The target was an RHS repeat-associated core domain-containing protein from Alphaproteobacteria.

Target sequence: MASIALRQYPIDKIPIKLSAHNYLVLYDNQGNLVAELHGLAQDPVTGGYKEFGRSSDYLRGVPYDVRAGETSGLNQLGQNERVLWQGPGTAERWQAANDALDAINRRGLTYNFSGGDLNGPRDWDSPAPPVIAGNGNSVNRTLIDAMGLEVPSMPRMAPGTENPLLSQNEIDAIRARNGFPRPPRGWLF

Starting minibinder sequence: SDRDRERDRELRRLRRILRRLKYVIRHYERKLVPLFGFVVLRGEENPRLEKKAYKRILKLNKKRMKVVRVFKRYKRRYERVRRR

Co-folded model of the target and the binder:
Amino acid sequence: MASIALRQYPIDKIPIKLSAHNYLVLYDNQGNLVAELHGLAQDPVTGGYKEFGRSSDYLRGVPYDVRAGETSGLNQLGQNERVLWQGPGTAERWQAANDALDAINRRGLTYNFSGGDLNGPRDWDSPAPPVIAGNGNSVNRTLIDAMGLEVPSMPRMAPGTENPLLSQNEIDAIRARNGFPRPPRGWLF
Amino acid sequence: SDRDRERDRELRRLRRILRRLKYVIRHYERKLVPLFGFVVLRGEENPRLEKKAYKRILKLNKKRMKVVRVFKRYKRRYERVRRR
Repeated sequence: MASIALRQYPIDKIPIKLSAHNYLVLYDNQGNLVAELHGLAQDPVTGGYKEFGRSSDYLRGVPYDVRAGETSGLNQLGQNERVLWQGPGTAERWQAANDALDAINRRGLTYNFSGGDLNGPRDWDSPAPPVIAGNGNSVNRTLIDAMGLEVPSMPRMAPGTENPLLSQNEIDAIRARNGFPRPPRGWLF
Repeated sequence: SDRDRERDRELRRLRRILRRLKYVIRHYERKLVPLFGFVVLRGEENPRLEKKAYKRILKLNKKRMKVVRVFKRYKRRYERVRRR
């Protein structure tokens, strides 16, 4: 049965298992890993991709077609993994994630190691502040939003996961185009 | 029904508790992220400061994890009530 999973590439710079780079993988009906979606730092001079970077780097959404032999090099054995979706609707949700990735890339964002969430508690009832920077975990959570899903509890902290890179209107449009619009909530009752 | 109203009231209460706990978890994470960034990006430049950052990271993460365990307990309660 086809599925989409969140995986954590560990950032083991310190002696505790604290933080990770979150990314998405697609499994086909046979359970083969066939694709990856990442948000990565891109060096503006070399064009090379990194799982984390500096404010001088671009933030890029990068798809990898594993069936065609492409890989980030970050998809390794033994990583934390959680299935986000399985079965019918997998292809449509994966397409929504790709649509979100493309929308993020059109924004021309810069990389920010923290993902932009260093200023204290966010007011959940207020519109998100304008987005100019993010990190790979900001990308990852935004793709998951576009799939109509939530980021699950993971063993490692993923800085930037609380910072969406697309507006709710953009997410709702992507969901609707892919066949799973946001259900009306509270307006009828 | 009275059962449905009581269930919905309990879900709202648990949601408020979970939001407050998430706020506290975020407080610790906002302190942790710059320290982690320093260690990852600049720790080799100053081993003494890197060692201090490690110690502070361990202390803050210990506090964060205490709250995370409480959050998980309430999250399980929330899911049980939601399924009723």

All structures and binding effects described here were predicted by a model, and none is an experimental result.

The first variant carried R15E, in the binder's first helix, where the arginine had no lasting contact with the target. By the model, it was about as likely to bind as the starting design. The glutamate only grazed target L188, apparently too little to matter, and the starting design remained the parent sequence.

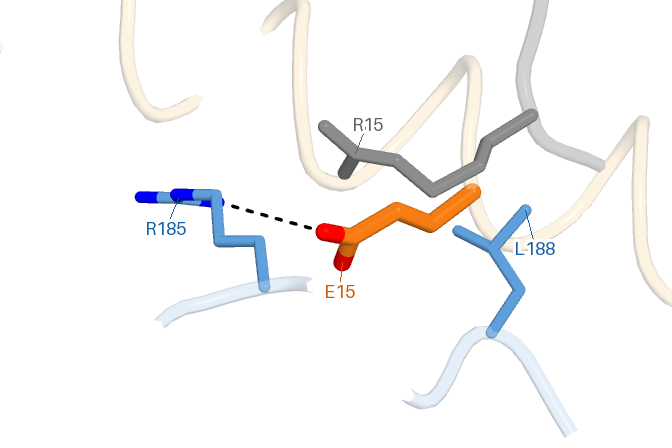
R15E beside target R185 and L188, with the old side chain in gray, the new one in orange and target residues in blue. Here and below, any dashes link polar atoms that lie close in one sampled model; the text goes by what most predictions agree on, which may be fewer bonds.

Y23W+E29D changed two residues of the first helix. Y23 had no stable target contact, while E29 lay against target M157. The model judged this variant less likely to bind and could not place it reliably. Aspartate keeps the charge of glutamate but is one methylene shorter, so it may have lost reach toward the methionine, although the tryptophan could also have been responsible.

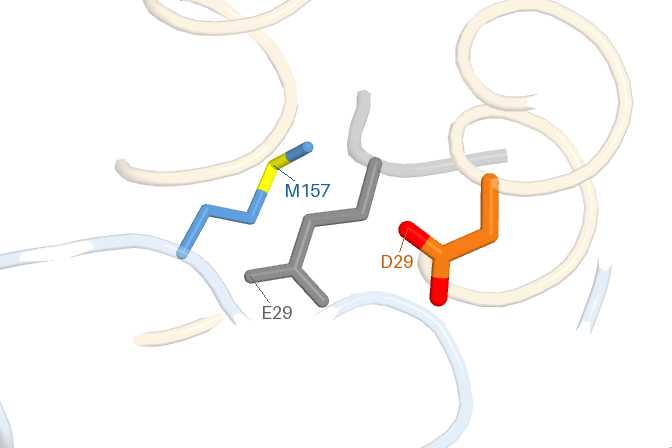
E29D with target M157.

In L32N+F36Y+E44K, the replaced leucine had rested on target M157, the phenylalanine had sat among target I11, I14, L18, S19 and F113, and the glutamate had brushed target K13. Binding became less likely by the model, with no dependable complex. Two edits put polar groups into largely nonpolar surroundings and the third put a positive charge near a lysine, so any of them could have hurt.

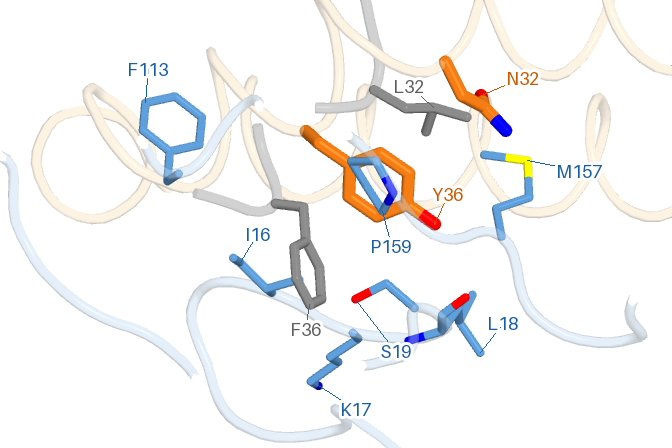
F36Y and L32N among target I16, K17, L18, S19, F113, M157 and P159.

V40Y+L41P+I57F altered three aliphatic residues. V40 had touched target K13, F52 and F113, L41 had shared the two phenylalanines, and I57, in the second helix, had met target I14. The variant was predicted to be less likely to bind, and its position on the target was uncertain. The aromatic rings may have been too bulky, and proline, which lacks a backbone amide hydrogen, may have distorted the first helix.

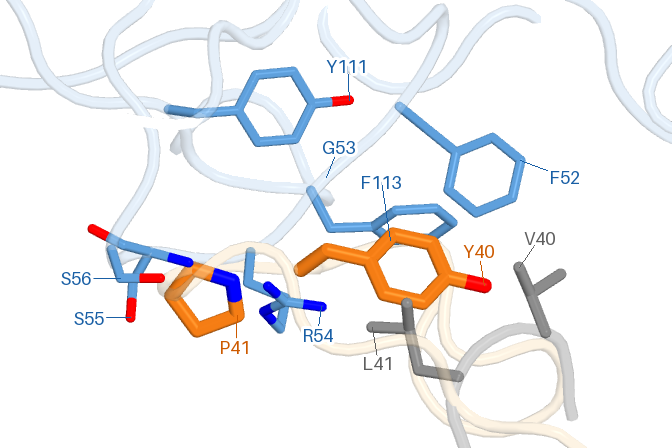
V40Y and L41P overlaid on the parent's pose, near target F52, G53, R54, Y111 and F113.

L32Q+L41F replaced the leucine against target M157 and the leucine against target F52 and F113. The modelled likelihood of binding fell, and no trustworthy pose emerged. Glutamine probably made a poorer partner for methionine, or the rigid phenyl ring fitted less well than leucine; the pair could not distinguish these explanations.

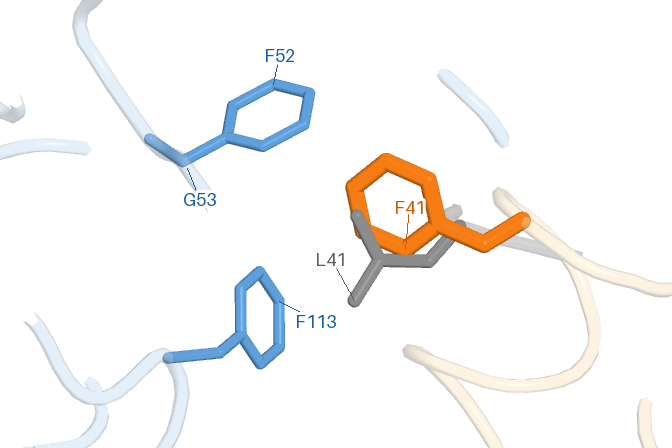
L41F overlaid on the parent's pose, with target F52, G53 and F113.

Y23K+V40L+R82L combined edits at two binder positions without lasting target contacts, 23 and 82, with one at the valine touching target K13, F52 and F113. By the model this variant was more likely to bind, and it became the parent sequence. L40 kept the valine's partners and added target I11, while K23 and L82 remained free of stable contacts. The pose shifted: binder V33 gained target F113, binder F36 exchanged target I14 and F113 for D12 and I16, and binder V39 lost target I14. The longer leucine plausibly filled its hydrophobic site better, though it was not tested alone.

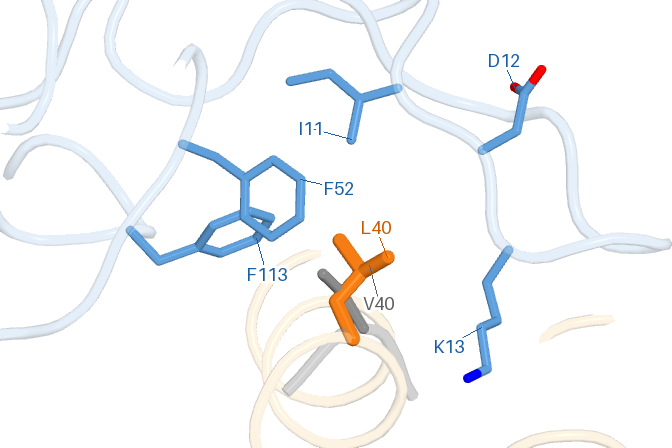
V40L among target I11, D12, K13, F52 and F113.

L41E changed a leucine that, in the new parent sequence, lay against target F52 and formed a backbone hydrogen bond with target R54. The model rated the variant far less likely to bind and found no reliable pose. Even with an arginine nearby, a carboxylate was probably a poor substitute for hydrocarbon against the aromatic ring.

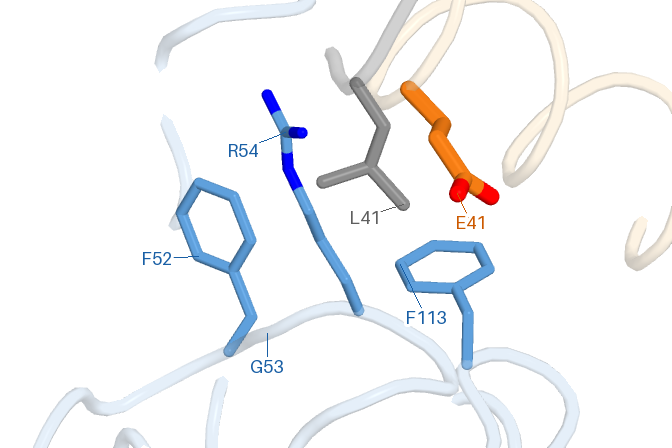
L41E with target F52, G53, R54 and F113.

E50Q+I57W+N61I lay entirely in the second helix, where E50 had grazed target K13, I57 had contacted target I16, and N61 had contacted target L18. The predicted chance of binding dropped sharply, and the binder could not be placed with confidence. Tryptophan may have crowded I16, but the loss of a negative charge near K13 or of the asparagine could also have contributed.

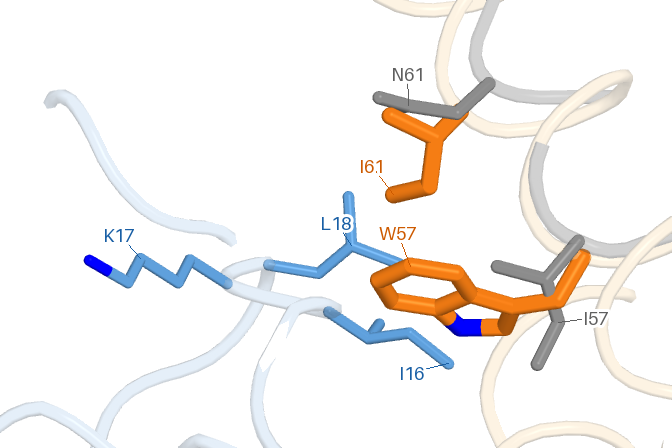
I57W and N61I overlaid on the parent's pose, beside target I16, K17 and L18.

In R26Y+L40E+K75R, the original R26 had leaned on target E162, L40 had nestled among target I11, K13, F52 and F113, and K75 had no regular partner. This combination was much less likely to bind, by the model, and yielded no credible complex. The likeliest cause was the cost of burying glutamate in a mostly hydrophobic site, although the other edits were not excluded.

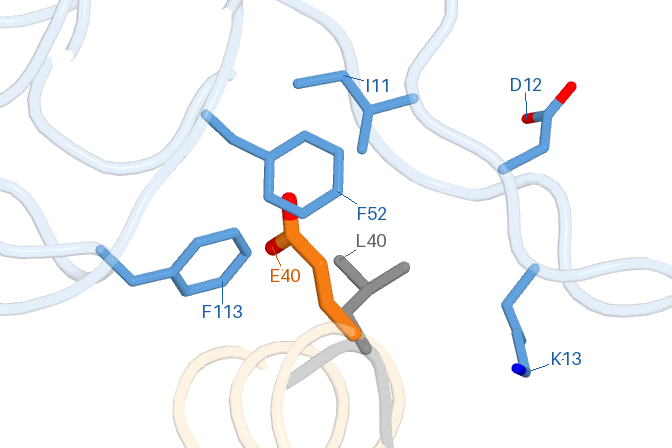
L40E overlaid on the parent's pose, among target I11, D12, K13, F52 and F113.

V33Q replaced a first-helix valine in contact with target F113, S114 and P159. The model considered the variant less likely to bind. It adopted a different pose, in which the glutamine only skimmed target R54, S55 and F113. The longer side chain may not have fitted the space that valine had occupied.

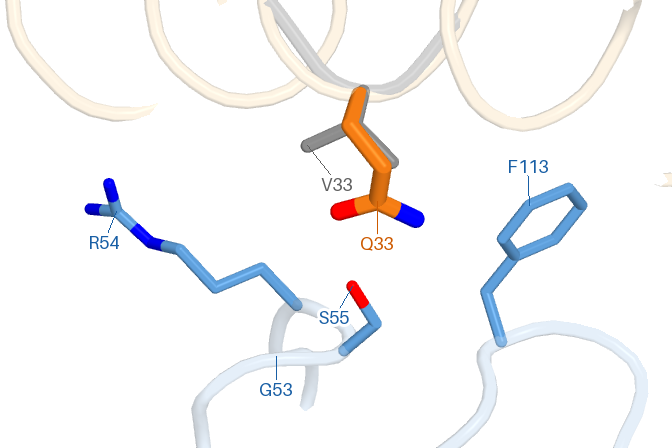
V33Q with target G53, R54, S55 and F113, the old binder overlaid on the new pose.

V39G removed a side chain that had rested against target K13. Binding was far less likely by the model, which settled on no clear pose. Glycine offers nothing to the lysine's aliphatic stem and also tends to destabilize helices, so both packing and backbone shape may have suffered.

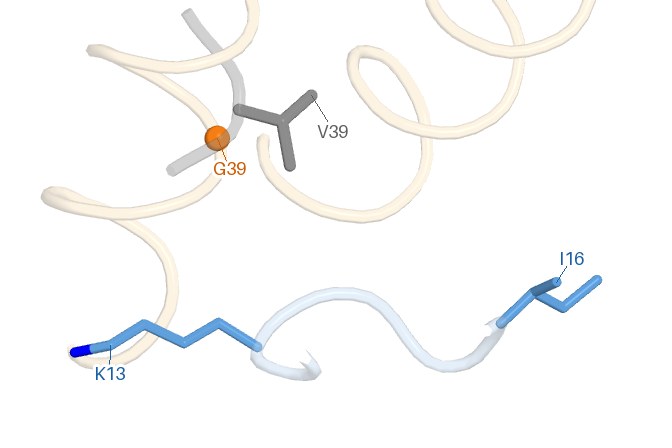
V39G near target K13 and I16.

E50D+Y54V+I57L edited the second helix, at the glutamate just reaching target K13, the tyrosine covering target P15 and I16, and the isoleucine against target I16. The computed likelihood of binding fell steeply, leaving the pose undetermined. Valine lacks the broad face that tyrosine can lay against proline, which may explain the loss, though the two subtler edits could have added to it.

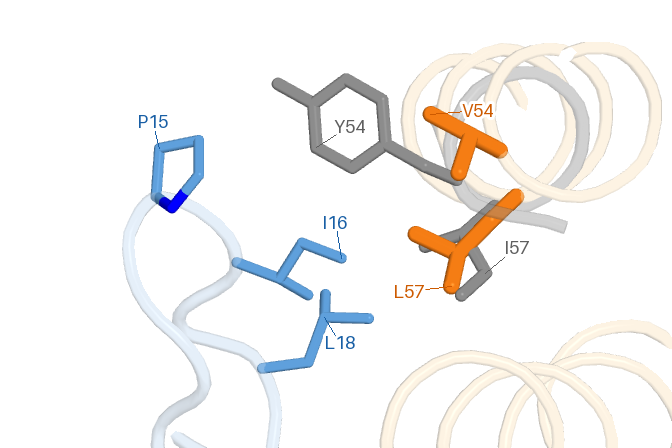
Y54V and I57L overlaid on the parent's pose, with target P15, I16 and L18.

F36L changed the first-helix phenylalanine that by then touched target I11, D12, I16 and S19. The model found this variant more likely to bind, and it became the parent sequence. The leucine contacted target L18 and F113 instead, and binder L58 gained a contact with target I16. A smaller, more flexible hydrophobic side chain seemed to suit the site, perhaps letting the second helix settle closer.

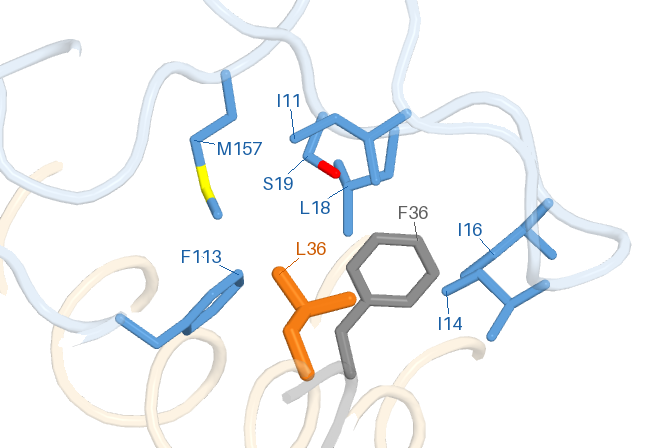
F36L among target I11, I14, I16, L18, S19, F113 and M157.

R26E+R30K+I57T replaced an arginine that formed a salt bridge with target E162, another with no lasting target contact, and the isoleucine against target I16. The variant was less likely to bind, by the model. Neither E26 nor K30 held a target contact, and T57 only brushed target I16 and L18. Binder L58 lost target I16, although binder L41 gained target F113. The broken salt bridge and the thinner hydrophobic cover on I16 were both plausible causes.

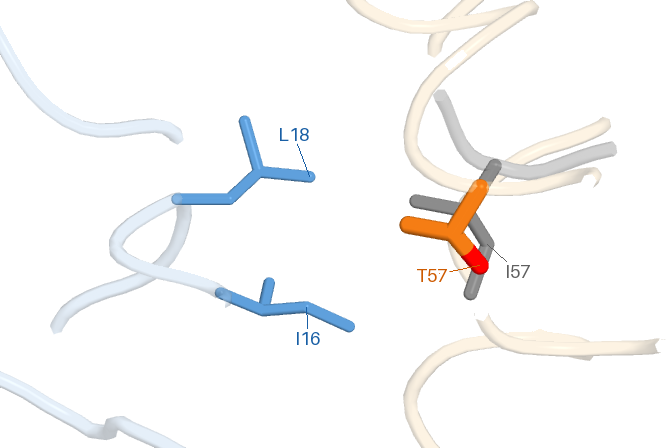
I57T beside target I16 and L18.

I57V+R64S shortened two second-helix residues, the isoleucine against target I16 and an arginine that lightly touched target L18 and M157. The model made binding far less likely and gave no dependable pose. These modest contacts did not readily explain so large a loss. Every variant that altered I57 had fared worse, but always with other edits present.

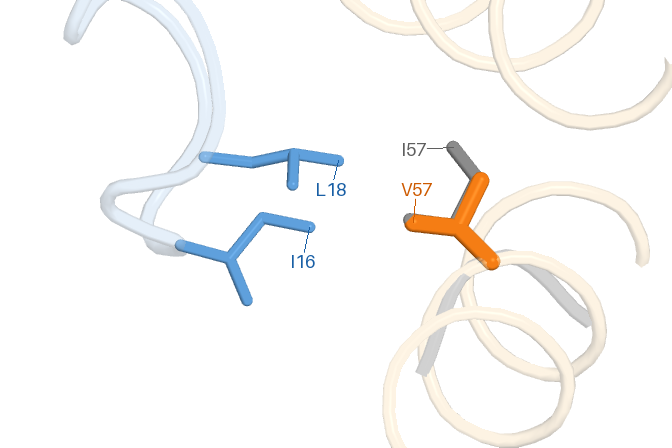
I57V overlaid on the parent's pose, with target I16 and L18.

E29V replaced the first-helix glutamate lying against target M157. By the model, the chance of binding declined. Valine still touched M157, so the contacts alone did not account for the result. Valine and the aspartate tried earlier are both shorter than glutamate and less favorable in helices, which suggested that length or helix stability mattered here.

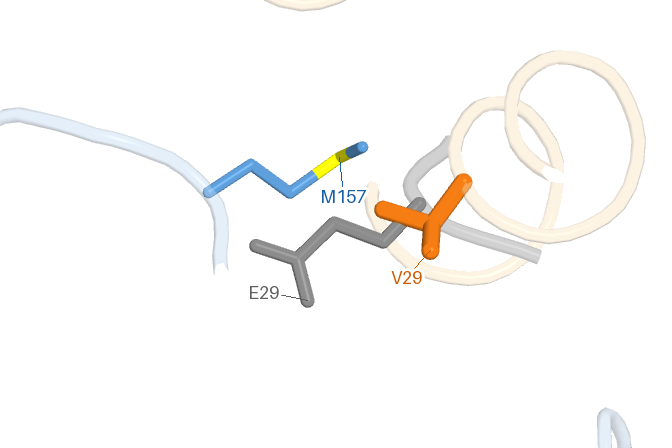
E29V with target M157.

R15E+V33S paired edits at an arginine without lasting target contact and at the valine touching target F113, S114 and P159. The variant was more likely to bind, by the model, and became the parent sequence. The pose shifted, with E15 forming a salt bridge to target R185 and lying against target F189, while S33 only lightly touched target F113, S114, M157 and P159. Binder D8 also formed a salt bridge with R185, binder L11 met that same arginine, and binder L18 reached F189. In exchange, binder R26 lost its salt bridge to target E162, binder L36 lost target L18, and binder L58 lost target I16. R15E alone had made little difference in the starting design, so its new role may have depended on the small serine, on the edits retained in between, or on both.

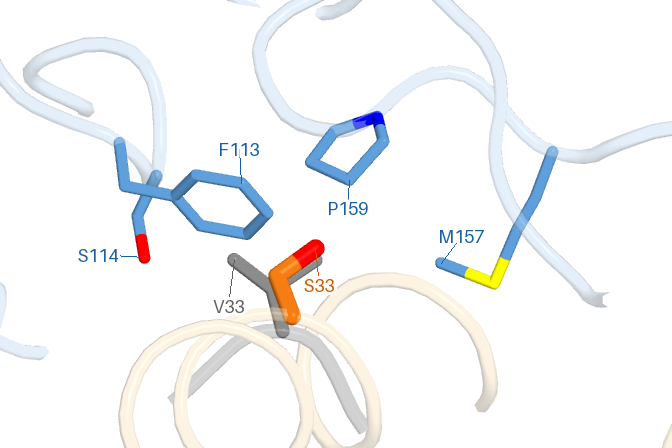
V33S among target F113, S114, M157 and P159.

This last variant was the best overall, carrying R15E+Y23K+V33S+F36L+V40L+R82L relative to the starting design. By the model it was far more likely to bind than that design, and its interface was predicted with confidence.

Final sequence: SDRDRERDRELRRLERILRRLKKVIRHYERKLSPLLGFVLLRGEENPRLEKKAYKRILKLNKKRMKVVRVFKRYKRRYERVLRR

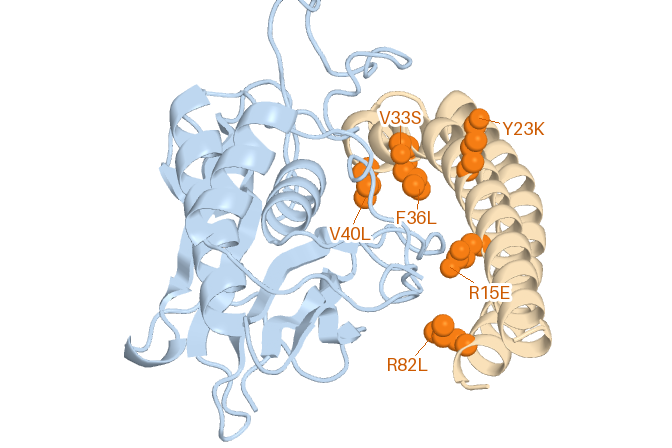
The whole final complex, with the target in pale blue, the binder in pale orange and side chains that differ from the start as orange spheres.

Against this target, the predictions favored a core of medium-sized aliphatic side chains on the binder's first helix. L40 lay among target I11, K13, F52 and F113, L41 met target F52, R54 and W124, L36 met target F113 and M157, and V39 covered target K13. Binder E29 and L32 also rested on M157, while position 33 appeared to suit a small residue. On the second helix, the predictions favored keeping Y54 and I57 over target P15 and I16, N61 against target L18, and E50 paired with target K13, although none of these was tested singly.

A second patch in the final model involved the target's C-terminal loop. Acidic binder residues D8 and E15 paired with target R185, binder L11 and L82 lay against it, and binder E15, L18, R19, K75 and Y78 gathered around target F189. Elsewhere, binder K22 formed a salt bridge with target E150. Most of these contacts were never probed individually.

The single edits that the predictions disfavored were glutamate at binder position 41, glycine at 39, glutamine at 33 and valine at 29. Combined edits also argued, less firmly, for avoiding polar residues at 32, a charge at 40, aromatic rings at 40 and 41, proline at 41, and changes of size or shape at 54 and 57.